# Mutating a minibinder against serine acetyltransferase

The target was serine acetyltransferase from Eubacteriales.

Target sequence: MLEINMDHFRLFGNEKIAIRSFKDYRFLYMYCWRKIKAGSRMTLLYKVILKNLRRHYHIEIPYTVEIGEGFSMDHAYDITINSKAIIGKNVTMYKGSTIGCDAKGVPVLGDLVYVGLNATIVGGVRIGNNVLIAANSFVNFNVPSNSVVLGNPGQIHFKENSTKGYLLNIVR

Starting binder: MEYLSLAKSGEKDGKIVVEVTPPTDLRVFKPLAISREEYKRLVAEAKRKLEETGADETVIEYDGKEYIVEKQDVELASQFLQ

Co-folded model of the target and the binder:
Amino acid sequence: MLEINMDHFRLFGNEKIAIRSFKDYRFLYMYCWRKIKAGSRMTLLYKVILKNLRRHYHIEIPYTVEIGEGFSMDHAYDITINSKAIIGKNVTMYKGSTIGCDAKGVPVLGDLVYVGLNATIVGGVRIGNNVLIAANSFVNFNVPSNSVVLGNPGQIHFKENSTKGYLLNIVR
Amino acid sequence: MEYLSLAKSGEKDGKIVVEVTPPTDLRVFKPLAISREEYKRLVAEAKRKLEETGADETVIEYDGKEYIVEKQDVELASQFLQ
């Protein structure tokens, strides 16, 4: 599947999946996750693997989430995504980050979004393209493309190429 | 009717770039360059309409087309203009 190869590229800088690639649990997680979502014959095996990874790393990403190609997790630990979230291409979530719901809905993220350490995005909000959500930031409002969000409550700052240096190995 | 985010997402050739999002795909952010003069006028009009109705959104016309404009985006745009 092209999505798995793009996820691999985001982590390793190439699309060539090797046996050693699966020693990186971030790739193992996304590989299994995408296989389950696609309805693999080996779904039960992949679910056992993901259950073990969830117990060790507390990664909670339901299979109903829509995630574009080239998704990666940095220091993948304690990452939570609501089941109805929609996430674009080339998104990275850092440890402790959350994409959650509120009474008004769930977030929709565009492409090239970096969700920093312990950052929280909640509610029926739209996050544009090329957006850096800084560490410990709280976002319950729309964020335009080409932004940096800082603080709790979050404050929006315009910045072209805001994710440069944070998103590595961007897939086209 | 599409959403017009009046919150600035860029600048091009002295114009303010804002974004249009179709209701059928909320991940789409289409750039729209607006002159600084028209941008100020649209923000002022939207702010006025929102204050009059007390609603969280209003409708604004630009270049012959109607758009939904949300209160939070108008507030961000107003801060940028100050």

All structures and binding effects here are model predictions, not experimental findings.

## Variant 1

G10->R added a long, positive side chain to the binder's first strand, where glycine had only grazed target F158. What it did was reduce predicted binding. No reliable pose emerged, and so faint an original contact did not explain the loss. The starting design remained the current lead.

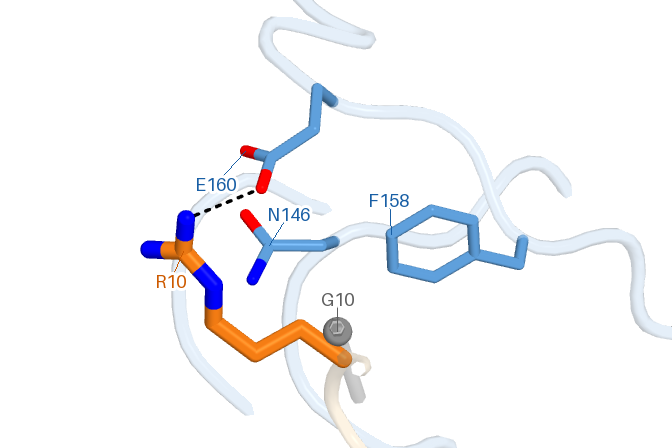
G10->R near target N146, F158 and E160, with the old side chain gray, the new one orange and target residues blue. Here and below, any dashes link polar atoms that lie close in one sampled model; only those that persist from model to model count as bonds in the text.

## Variant 2

L26->P replaced a binder loop leucine that rested against target V108 and R126. The modelled grip loosened, and the mutation was dropped. The placement was uncertain, but proline's rigid ring may have fitted poorly with the loop as it then sat.

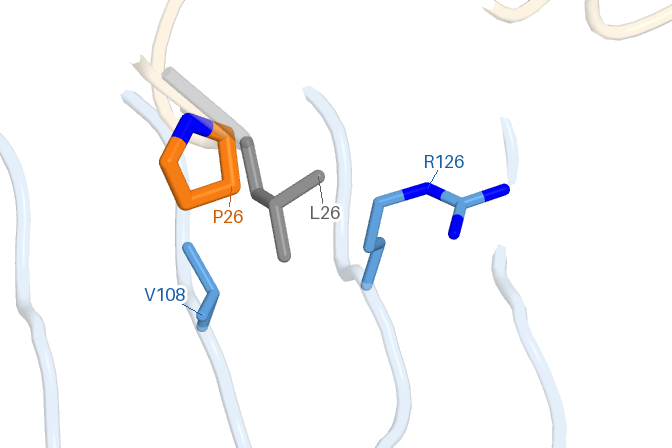
L26->P beside target V108 and R126.

## Variant 3

Q72->R changed a glutamine in the binder's second helix that lay against target F141 and N142 and hydrogen-bonded to the N142 backbone. The predicted complex was much less stable, so Q72 stayed. No dependable pose was found. Arginine may have been too long to preserve the hydrogen bond.

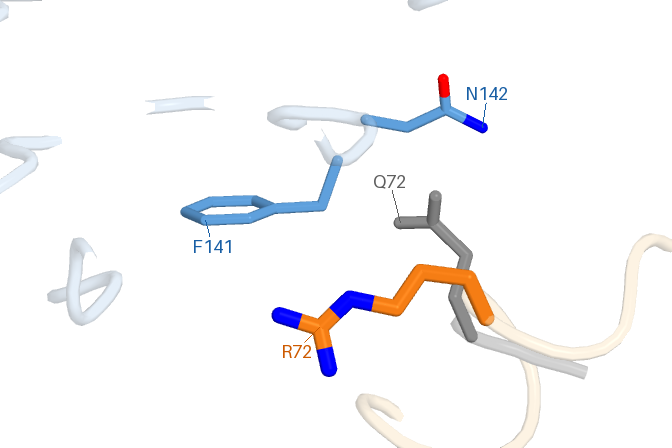
Q72->R beside target F141 and N142.

## Variant 4

T21->F put an aromatic ring in a binder loop where threonine had just brushed target R126. It was expected to lower affinity and was set aside. The model could not place the variant confidently, leaving crowding by the ring as only a guess.

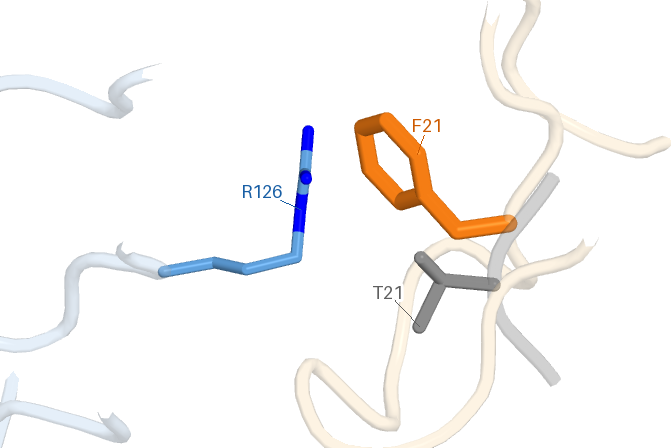
T21->F beside target R126.

## Variant 5

A7->N altered a binder loop alanine that touched target P144. The variant was predicted to associate less readily than the current lead and was discarded. Its pose was unresolved, though a polar amide plausibly made a poor partner for the nonpolar proline ring.

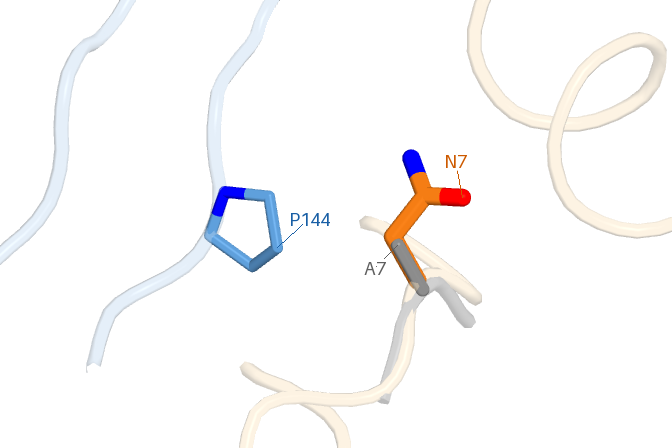
A7->N beside target P144.

## Variant 6

E19->D shortened an acidic side chain in the binder's second strand. The glutamate had leaned on target S145, hydrogen-bonding to its side chain and backbone. The mutation boosted predicted binding, and this variant became the current lead.

D19 kept the hydrogen bonds without the packing. Binder F29 gained contact with target G110 and N129, including a backbone hydrogen bond to N129, while binder L26 eased off target R126 and binder R27 left target V108. The shorter side chain may have let the binder settle into a better position.

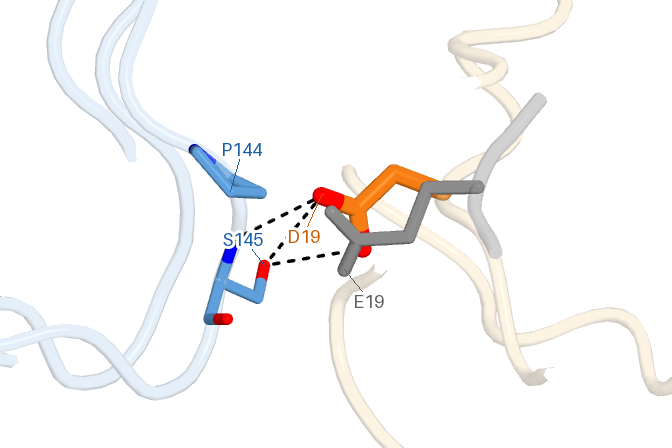
E19->D beside target P144 and S145.

## Variant 7

R27->N shortened and neutralized a binder loop arginine that lay along target I86, I87 and G88. The computed grip loosened sharply, so R27 stayed. No trustworthy pose resulted. Asparagine probably lacked the reach to cover this target loop.

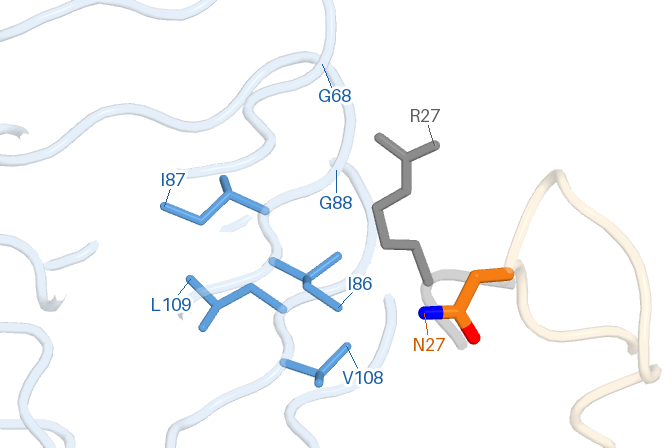
R27->N, overlaid on the earlier design's pose, near target I86, I87, G88 and V108.

## Variant 8

R27->I offered a branched, nonpolar side chain where the binder's arginine met target I86, I87 and G88. The modelled complex was far less stable, and the mutation was rejected. The pose was uncertain, but the result suggested that hydrophobicity could not replace arginine's length or charged tip.

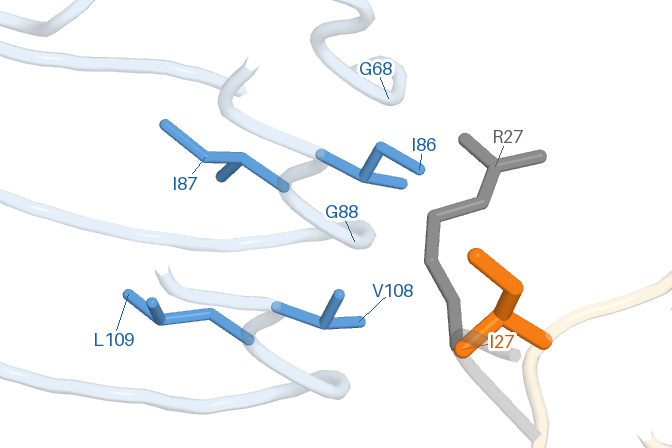
R27->I, overlaid on the earlier design's pose, near target I86, I87, G88 and V108.

## Variant 9

A7->S, E70->D and Q72->E were made together. Binder A7 had touched target P144. E70, in the fifth strand, had formed a salt bridge with target R126 and a hydrogen bond with N142, while Q72 had packed against target N142 and hydrogen-bonded to its backbone.

The combination was expected to lower affinity greatly and was not kept. No reliable pose emerged. Glutamate lacks glutamine's hydrogen-bond donor, which may have mattered, but no single mutation could be blamed.

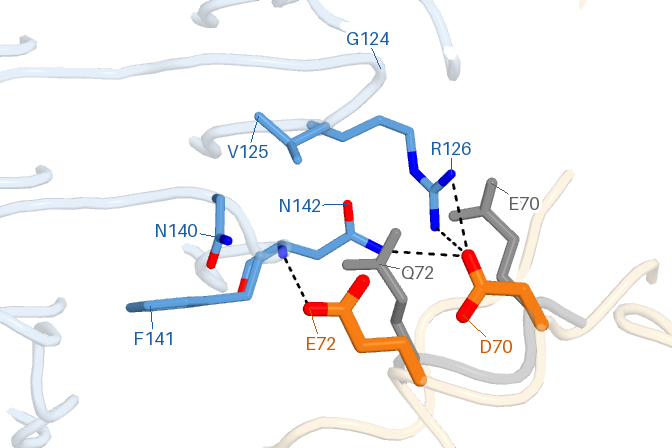
Q72->E and E70->D near target R126, N140, F141 and N142.

## Variant 10

S9->Y, R27->L and L76->N came as a set. Binder S9, in the first strand, had touched target S145 and made a backbone hydrogen bond to N146. R27 had covered target I86, I87 and G88, and L76, in the second helix, had met target I156.

The variant was predicted to associate far less readily, leaving the current lead unchanged. Its placement was unresolved. Losing R27 could have been enough, given the earlier substitutions there, but the effects were not separated.

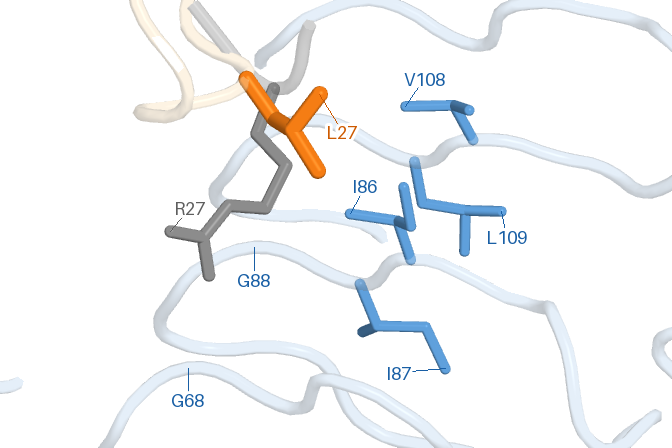
R27->L, overlaid on the earlier design's pose, near target I86, I87, G88 and V108.

## Variant 11

R27->H placed a compact, mostly neutral ring where the binder's arginine ran along target I86, I87 and G88. It cut predicted binding steeply and was dropped. Again there was no dependable pose. Every replacement tried here was shorter and lacked the guanidinium group, so reach, charge or both probably mattered.

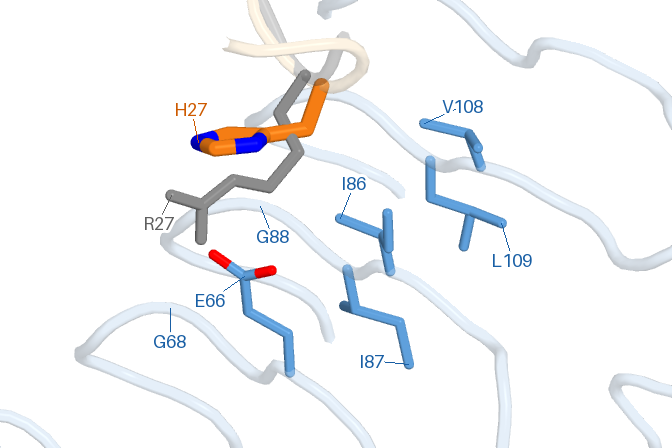
R27->H near target E66, I86, I87 and G88.

## Variant 12

A7->M, S9->A and E70->G were combined. Binder A7 had touched target P144, S9 had met target S145 and N146, and E70 had bonded with target R126 and N142. The modelled grip tightened, and all three mutations entered the current lead.

M7 spread across target N142, V143 and P144. A9 preserved serine's contacts, consistent with the hydrogen bond to N146 needing only backbone, while G70 made no lasting contact. Binder T21 now packed against target R126, and Q72 added contact with F141 and a hydrogen bond to N142. Binder D73 lost its salt bridge to R126, and L76 left target I156. Broader packing may have outweighed the lost salt bridges, though credit belonged to the set.

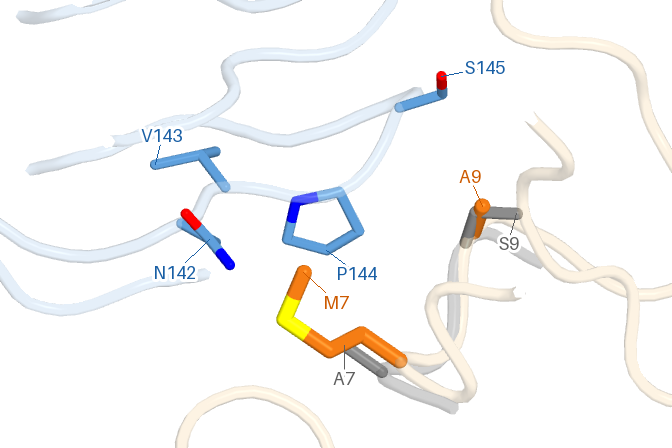
S9->A and A7->M beside target N142, V143, P144 and S145.

## Variant 13

M7->V shortened the binder side chain spanning target N142, V143 and P144. The predicted complex was much less stable, so methionine stayed. V7 reached only P144, suggesting that methionine's length and flexibility mattered beyond simply being nonpolar.

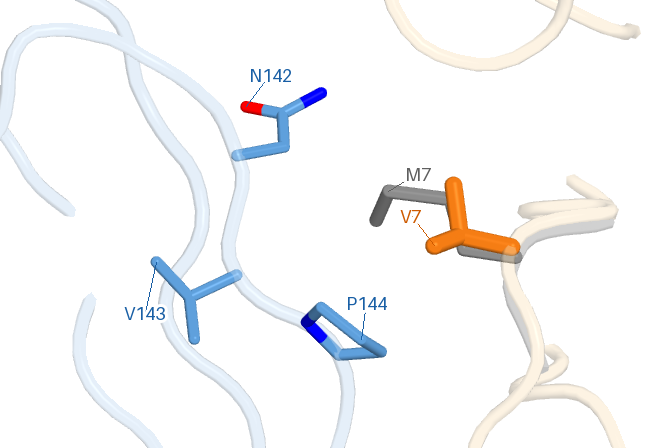
M7->V beside target N142, V143 and P144.

## Variant 14

L26->P was tried again, now with the binder's leucine only skimming target V108 and R126. This time it was expected to raise affinity, and the variant became the current lead.

P26 nestled against target I86 and V108. In variant 2, the same mutation had removed a leucine that was well packed. The intervening mutations had apparently shifted the loop so that leucine contributed little and proline fitted.

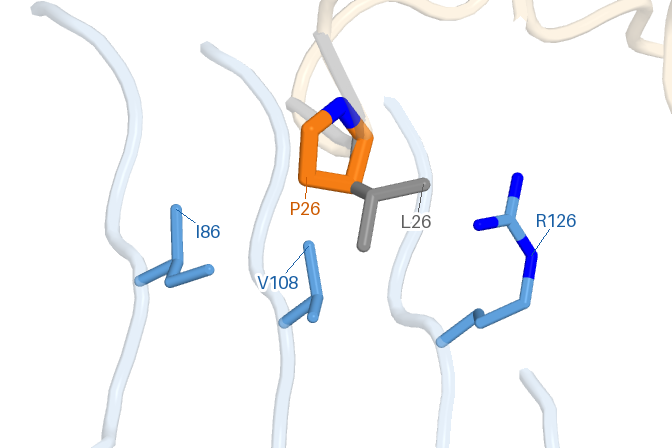
L26->P beside target I86, V108 and R126.

## Variant 15

F29->N replaced a binder loop phenylalanine that contacted target G110, R126, I127, G128 and N129, with a backbone hydrogen bond to N129. The variant was predicted to associate about as readily as the current lead, which was retained.

N29 kept the backbone bond and the packing on G128 and N129, and added a side-chain hydrogen bond to N129. That polar contact may have offset the lost aromatic packing.

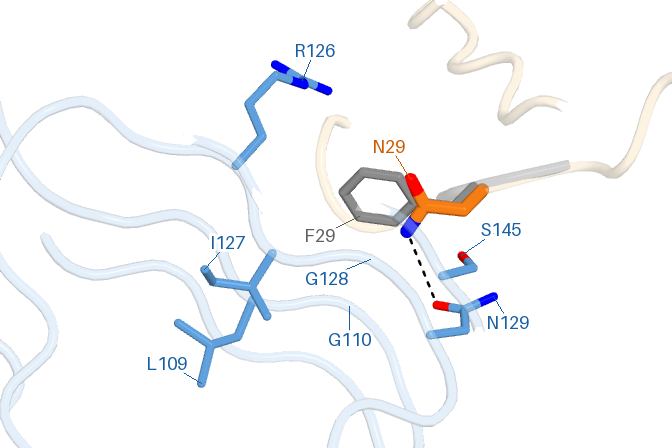
F29->N near target G110, R126, I127, G128 and N129.

## The final design

Variant 14 was best overall, carrying A7->M, S9->A, E19->D, L26->P and E70->G. Its predicted binding was far better than the starting design's, and its interface was modelled with confidence.

Final binder: MEYLSLMKAGEKDGKIVVDVTPPTDPRVFKPLAISREEYKRLVAEAKRKLEETGADETVIEYDGKEYIVGKQDVELASQFLQ

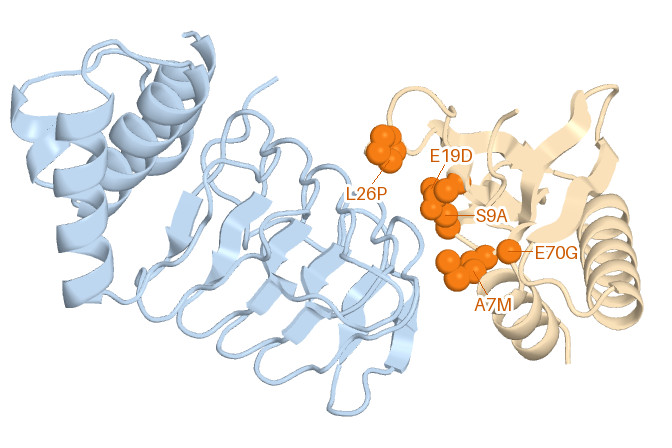
The final complex, with the target pale blue, the binder pale orange and side chains differing from the start shown as orange spheres.

## What the predictions favored

Along target N142 to N146, the predictions favored a long, flexible, nonpolar methionine at binder position 7, a short acidic aspartate at 19 to hydrogen-bond with S145, and glutamine at 72 against F141 and N142. Alanine sufficed at 9, which bonded through its backbone.

Near target I86, they favored arginine at binder position 27, which in the final model hydrogen-bonded to the I87 backbone. Proline suited 26 only once the other mutations were present. Position 29 accepted aromatic packing or an extra hydrogen bond, keeping its backbone bond to target N129 either way. The salt bridges to target R126 appeared dispensable, with binder Y3 and T21 contacting it in the end.

The predictions argued against replacing binder R27 with shorter residues, and against valine or asparagine at 7, arginine at 10 or 72, and phenylalanine at 21.